# Editing a nanobody against a DNA ligase BRCT domain

The target was the BRCT domain of DNA ligase from Streptococcus pneumoniae.

Target sequence: VADAALSGLTVVLTGKLERLKRSEAKSKLESLGAKVTGSISKKTDLVVVGADAGSKLQKAQELGIQVRDEAWLESL

Starting nanobody, numbered sequentially: EVQLVESGGGLVEAGGSLRLSCVASGLTVSTASMAWFRQVPGQEREFVSHISARLELTYYADSVKGRFTISRDNAKNAMYLQMNELKPDDTAVYYCAATRRQDMIGRRESIFDFWGQGTQVTVSS

The two are predicted to dock like this:
Amino acid sequence: VADAALSGLTVVLTGKLERLKRSEAKSKLESLGAKVTGSISKKTDLVVVGADAGSKLQKAQELGIQVRDEAWLESL
Amino acid sequence: EVQLVESGGGLVEAGGSLRLSCVASGLTVSTASMAWFRQVPGQEREFVSHISARLELTYYADSVKGRFTISRDNAKNAMYLQMNELKPDDTAVYYCAATRRQDMIGRRESIFDFWGQGTQVTVSS
């Protein structure tokens, strides 16, 4: 398997995106090798947040999981 | 020529702390992806942690999450591994590794082109 930019990272995408459709954001993360899941756990490596991220953002903060936004995702 | 030089290893009691350093030459830490691996004799190298400058992300093996912290100091062209709450199972030779690929993070050895000589960490019970 070829190494990709986010290969092996478990990523949760949450909240409302301003510029990308959710399906586009998920596809971009997957094309970079990430495993996109719907639930945050201690196995989660990164949360990409949009507006109104709510309880998943709070859970990420409680678990100490690094958080990035849509602009970061687009910069890739 | 790229050189990675590890230091900071030693003998420490269980529950203690050590900070490992990896000073780079021939490679700019602020634009590289760098990692720590460790190896017990007779076993395969084990991923410990990875830091990507461009992605601004860190990544840790499950066995060290919450206890170890990877960081870098661009002015000193160095990477560090702060190891807290050390356990006998953390005993190993720790290797610094790097790649010029700026946009990558992950756990596979194949990501990394350059490797240091290693520094011994021994945790006594």

All structures and binding effects described here were predicted by computer, not measured in a laboratory.

## Variant 1: T58H and I111F

The edits replaced Thr58 in the binder's CDR2 and Ile111 in CDR3. Neither had known contacts, as the starting design could not be placed reliably on the target.

Expected binding was essentially unchanged, and the starting design remained the incumbent. The variant's placement was just as uncertain.

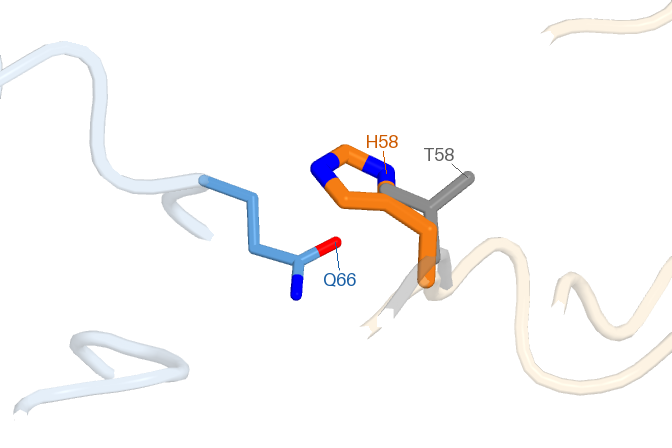
T58H near target Gln66, with the old side chain gray, the new one orange and target residues blue. Only one of the repeated predictions is pictured each time, with dashes for its possible hydrogen bonds; a bond that most other predictions lack is treated as absent in the text.

## Variant 2: E56R, T58H and D103T

T58H returned, with edits to the binder's acidic Glu56 (CDR2) and Asp103 (CDR3), whose contacts were also unknown.

This variant was expected to be a stronger binder and became the incumbent. A defined pose emerged: Arg56 lay against target Arg68, despite their like charges, and hydrogen-bonded to it through its own backbone. His58 rested on target Gln66, bonding through backbone and side chain, while Thr103 grazed target Ala5. Shedding negative charge may have suited a site containing Asp3 and Asp45, but no single edit could be credited.

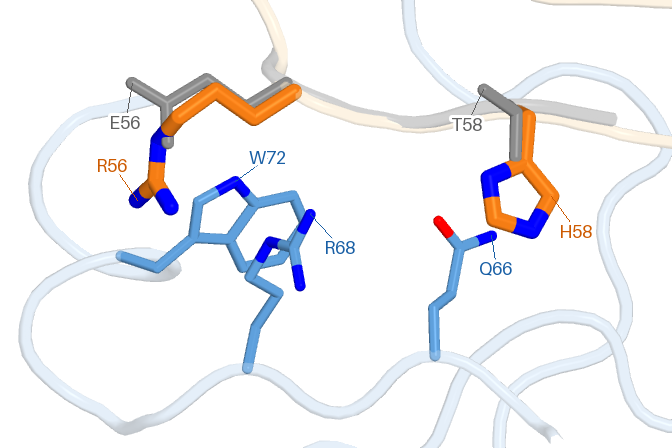
E56R and T58H with target Gln66, Arg68 and Trp72.

## Variant 3: R56Y and L57P

In CDR2, Arg56 had bonded to target Arg68, and Leu57 had nestled against target Leu46, Gln66 and Trp72.

A much weaker binder was expected, and no reliable pose remained. Proline restricts the backbone and lacks an amide hydrogen, so it may have distorted this stretch, though the tyrosine could also have contributed.

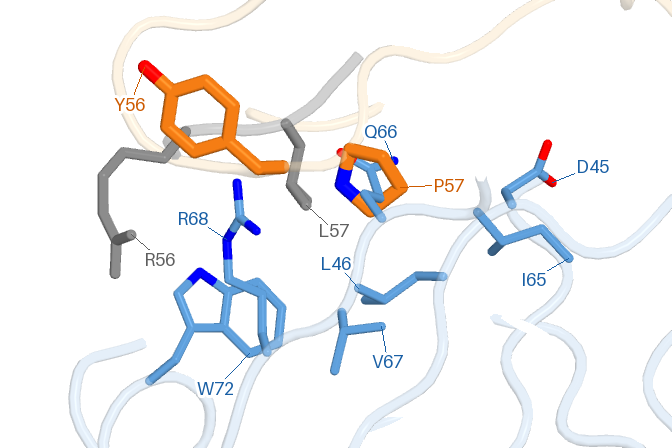
R56Y and L57P laid onto the incumbent's pose, near target Leu46, Gln66, Arg68 and Trp72.

## Variant 4: L57I

Binder Leu57, in contact with target Leu46, Gln66 and Trp72, was exchanged for its isomer.

Even this was expected to make a far weaker binder, again without a dependable pose. Isoleucine is similarly hydrophobic but branches nearer the backbone, which suggested that the site needed leucine's shape.

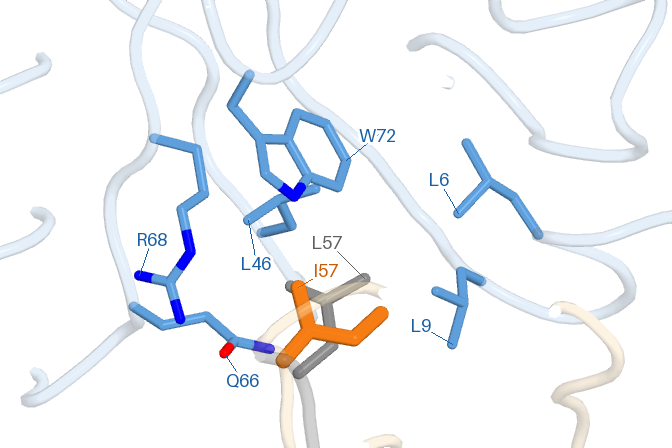
L57I with target Leu46, Gln66, Arg68 and Trp72.

## Variant 5: S110L

Ser110 in CDR3 had only brushed target Asp3.

The variant was expected to be neither stronger nor weaker, so the incumbent stayed. Leu110 found no lasting partner and, despite small contact shifts elsewhere, the position seemed peripheral.

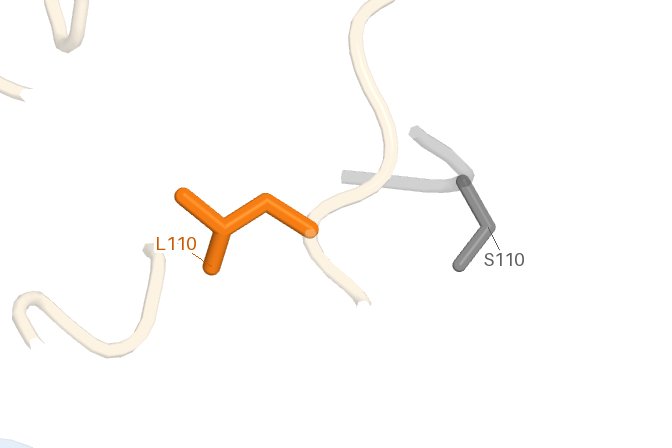
S110L, with the old binder laid onto the new pose and no target residue close enough to draw.

## Variant 6: M104S and I111L

Both edits fell in CDR3, where Met104 had leaned on target Asp3 and Ala4, and Ile111 had skimmed Asp3.

The pair was expected to give a stronger binder and was carried forward. Ser104 sat against target Asp3 and Ala5, Leu111 still skimmed Asp3, and binder Leu57 reached target Arg68. A small polar residue may have fitted the target's N-terminal loop better than methionine, although the edits were not separated.

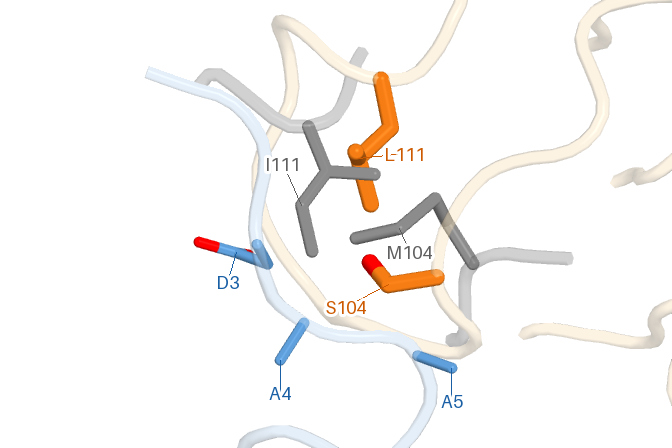
M104S and I111L with target Asp3, Ala4 and Ala5.

## Variant 7: I105A

Ile105 in CDR3 had formed a main-chain hydrogen bond with target Ala5 and lain against target Leu6 and Leu9.

Trimming it gave what was expected to be a weaker binder. Ala105 kept Leu6 but lost Leu9 and the hydrogen bond. A new salt bridge from binder Arg107 to target Asp45 did not compensate. The larger side chain probably both covered the leucines and held the backbone in place.

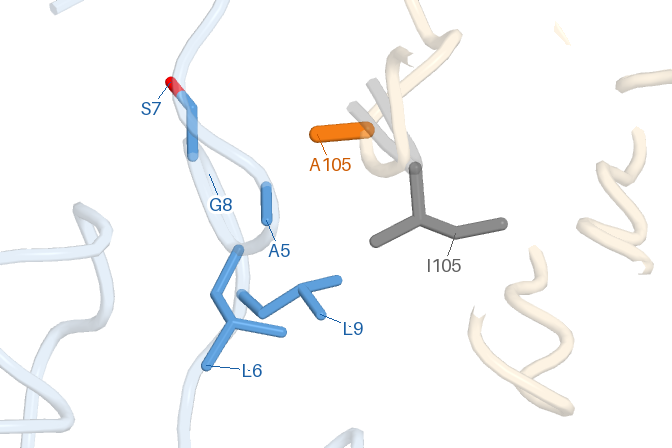
I105A beside the target loop from Ala5 to Leu9.

## Variant 8: R56S and S104V

Binder Arg56 had made a backbone hydrogen bond to target Arg68, while Ser104 had touched target Asp3 and Ala5.

The variant was expected to be a much weaker binder and could not be positioned with confidence. With both loops edited, the cause stayed unresolved.

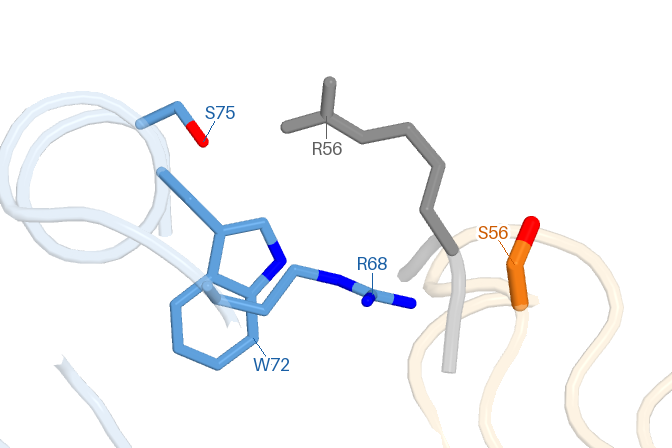
R56S with target Arg68, Trp72 and Ser75.

## Variant 9: Y59V

Tyr59 in CDR2 had hydrogen-bonded to the backbone of target Gly8 and rested against target Leu9 and Asp45.

The prediction was for a stronger binder, which became the incumbent. Val59 merely grazed Leu9, and binder Leu57 and Ser104 gave up some packing. However, Ser104 gained a hydrogen bond to the backbone of target Ala4, and binder Arg107 formed a salt bridge with Asp45. Removing the bulky ring may have let CDR3 settle better.

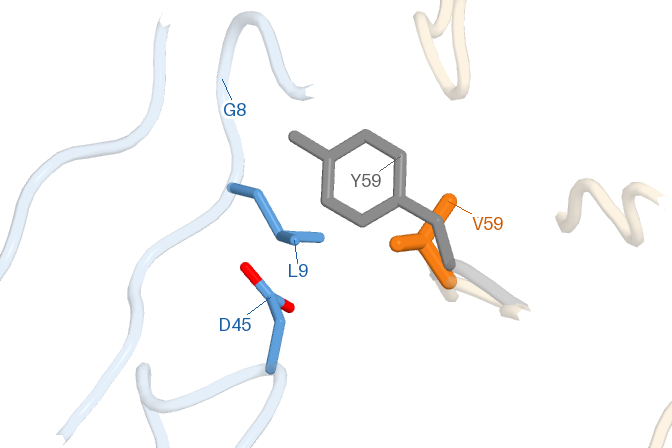
Y59V with target Gly8, Leu9 and Asp45.

## Variant 10: R100V and R101K

Neither of these CDR3 arginines had made persistent contact with the target.

Their replacement was expected to yield a stronger binder, and this variant took over as incumbent. Val100 and Lys101 made no lasting contacts either, but binder Ile105 gained packing against target Leu9. An indirect effect on loop shape was plausible, though the contacts did not establish it.

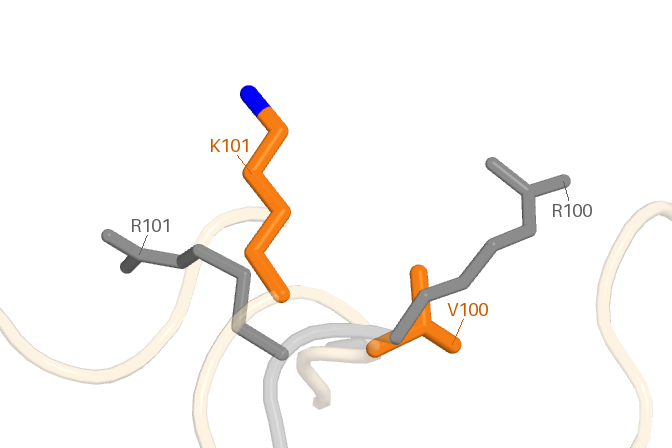
R100V and R101K, with no target residue close enough to draw.

## Variant 11: S104R and I105F

Binder Ser104 had touched target Asp3 and bonded to the Ala4 backbone. Ile105 had bonded to target Ala5 and covered Leu6 and Leu9.

A far weaker binder was expected. Arg104 had no stable partner, and Phe105 met Ala5 and Leu9 but lost Leu6 and the main-chain bond. The added bulk probably kept CDR3 from lying close to the target loop.

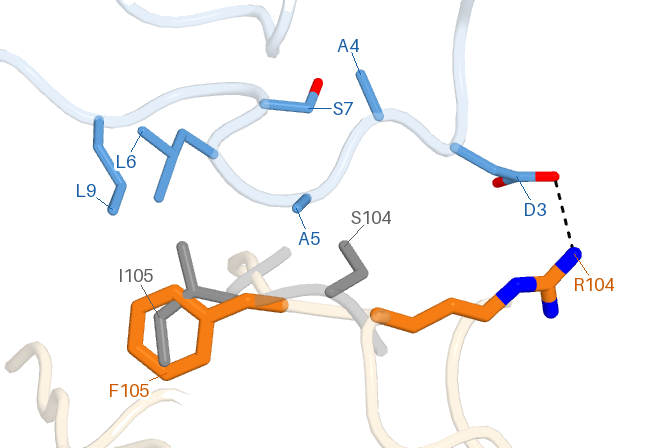
S104R and I105F beside target Asp3, Ala4, Ala5, Leu6 and Leu9.

## Variant 12: L55F, T103S and I105T

Leu55 in CDR2 had touched target Ala5 and bonded through its backbone to Trp72. In CDR3, Thr103 had grazed Ala5, and Ile105 had engaged Ala5, Leu6 and Leu9.

This combination was expected to be a much weaker binder. Phe55 kept its predecessor's contacts and added target Leu76, while Ser103 touched the target only lightly. Thr105 kept the main-chain bond and also bonded to Ala5 through its side chain, but left both leucines. That hydrophobic loss was a plausible cause, consistent with I105A.

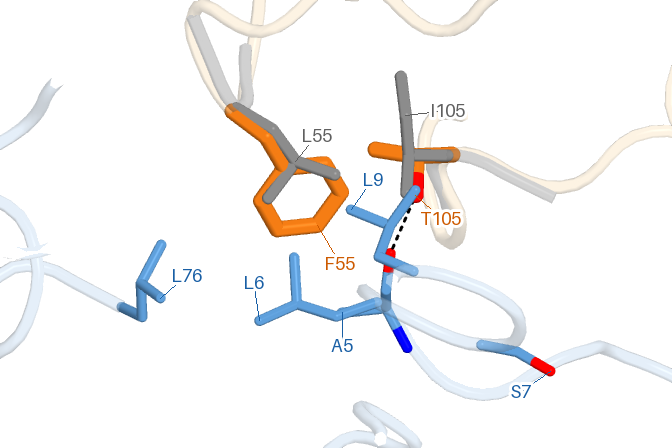
L55F and I105T with target Ala5, Leu6, Leu9 and Leu76.

## Variant 13: R56Y and S104T

Binder Arg56 had bonded to target Arg68, close to its like charge. Ser104 had engaged target Asp3 and Ala4.

Here too, a far weaker binder was expected. Yet both hydrogen bonds survived, the charge repulsion disappeared, Tyr56 lay against target Arg68 and Trp72, and Thr104 added Ala5. Binder Val59 traded target Asp45 for Leu9, and Leu111 left Asp3, but these shifts hardly explained so large a drop.

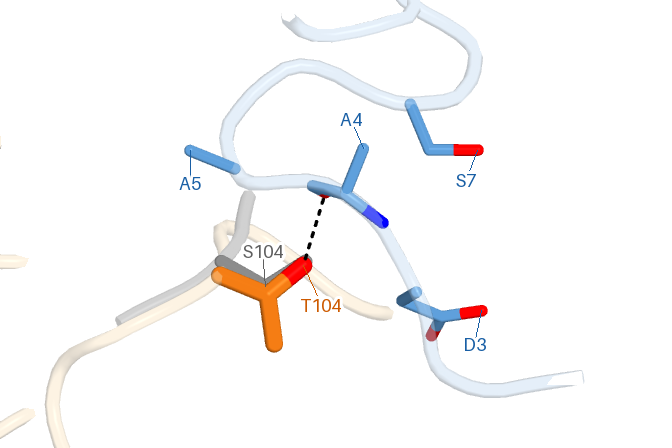
S104T with target Asp3, Ala4, Ala5 and Ser7.

## Variant 14: S104N, I105Y and L111H

Binder Ser104 and Ile105 had held the target's loop between Asp3 and Leu9, and Leu111 had rested on Asp3.

The result was expected to be a much weaker binder. His111 hydrogen-bonded to Asp3, but Asn104 and Tyr105 only brushed the loop. Binder Arg107 lost its salt bridge to target Asp45, and framework Lys65 lost its bond to the target's Lys42 backbone. The larger residues may have displaced CDR3 and disturbed the wider interface.

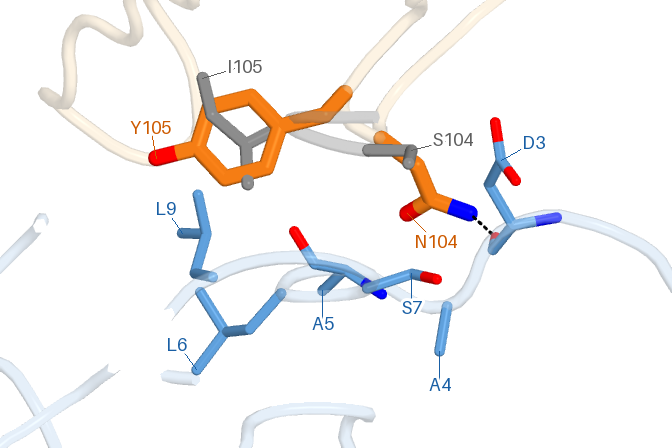
S104N and I105Y with target Asp3, Ala5, Leu6, Ser7 and Leu9.

## Variant 15: V59I

Binder Val59, which in the incumbent lay against target Asp45, was lengthened by a carbon.

The variant was expected to be a weaker binder. Ile59 added contact with target Leu9, but binder Ser104 lost its bond to Ala4 and Leu111 left Asp3. As with tyrosine, extra bulk here seemed to come at CDR3's expense.

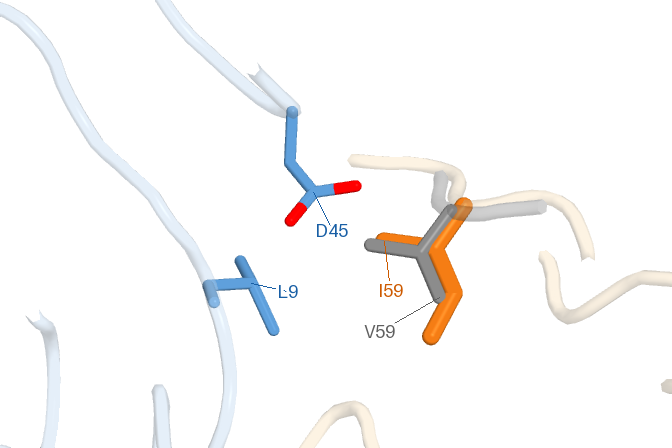
V59I with target Leu9 and Asp45.

## Variant 16: L55F, S104R and L111R

Binder Leu55 had engaged target Ala5 and Trp72. Ser104 and Leu111 had both touched target Asp3, with Ser104 also bonding to Ala4.

Together, the edits were expected to make a far weaker binder. Phe55 preserved the leucine's contacts, and both arginines formed salt bridges with Asp3. However, the Ala4 bond vanished, binder Ile105 left target Leu6, and binder Lys65 lost its bond to target Lys42. The new charge pairs apparently could not offset a poorer fit.

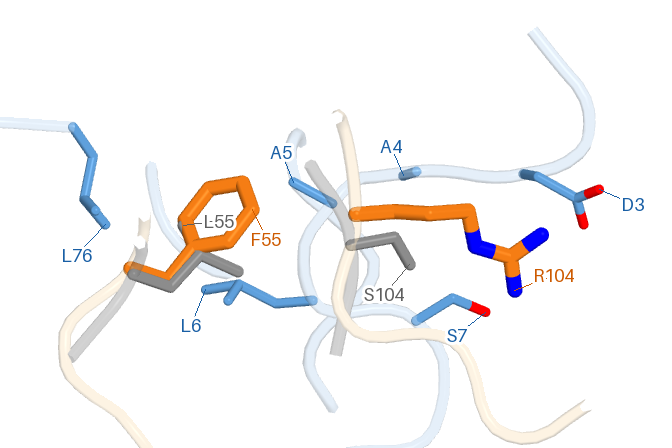
L55F and S104R with target Asp3, Ala4, Ala5, Leu6 and Leu76.

## Variant 17: T103N and R108Q

In CDR3, Thr103 had grazed target Ala5, and Arg108 had formed a salt bridge with target Asp3.

A much weaker binder was expected. Asn103 touched target Ala2, Gln108 had no regular partner, and binder Ser104 slipped off Asp3. Losing the salt bridge was the likeliest reason, although R108Q was not tried alone.

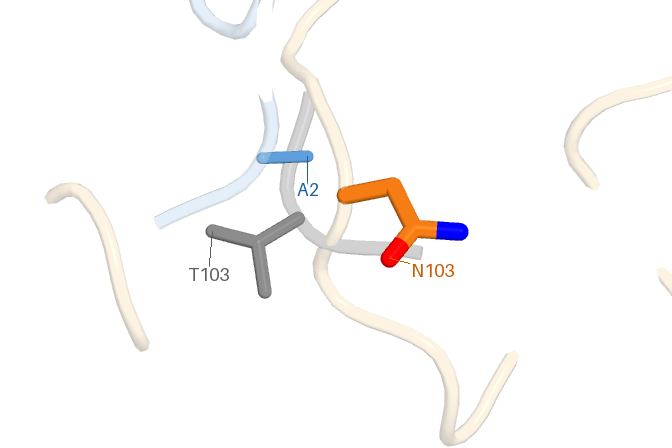
T103N with target Ala2.

## What this target wants from a binder

Variant 10 was the best design overall, carrying E56R, T58H, Y59V, R100V, R101K, D103T, M104S and I111L. It was expected to be a far stronger binder than the starting nanobody, and its interface was predicted with confidence.

Final sequence: EVQLVESGGGLVEAGGSLRLSCVASGLTVSTASMAWFRQVPGQEREFVSHISARLRLHVYADSVKGRFTISRDNAKNAMYLQMNELKPDDTAVYYCAATVKQTSIGRRESLFDFWGQGTQVTVSS

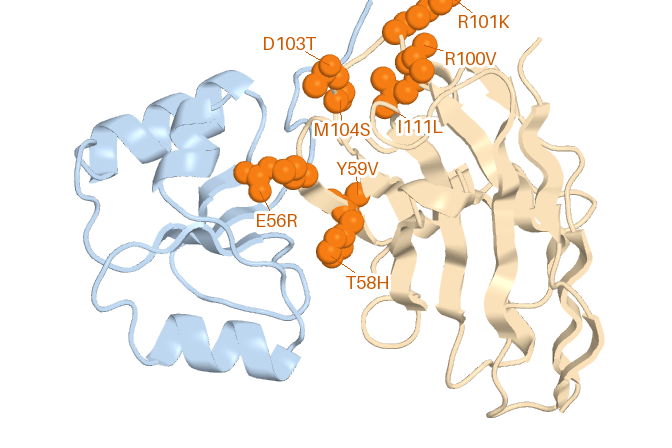
The final complex, with the target pale blue, the binder pale orange and side chains that differ from the start as orange spheres.

In CDR2, the predictions favored leucine at 57 against target Leu46 and Trp72, flanked by Leu55, Arg56 and His58, whose backbones bonded to target Trp72, Arg68 and Gln66, respectively. Position 59 did better with compact valine than with tyrosine or isoleucine.

In CDR3, they favored a small serine at 104, bonded to the target's Ala4 backbone, and an aliphatic isoleucine at 105, covering target Leu6 and Leu9. Binder Gln102 and Leu111 added contacts at target Asp3. Positive charges at binder Arg108 paired with Asp3, and at Arg107 and framework Lys65 with target Asp45.

The clearest edits to avoid were those tried alone: isoleucine at 57 or 59, and alanine at 105. Combinations that enlarged Ser104, made 105 polar or aromatic, or replaced Leu55, Arg56 or Arg108 also fared badly, though individual blame was uncertain. Overall, the predictions favored a close fit along the target's N-terminal loop over extra contacts from larger side chains.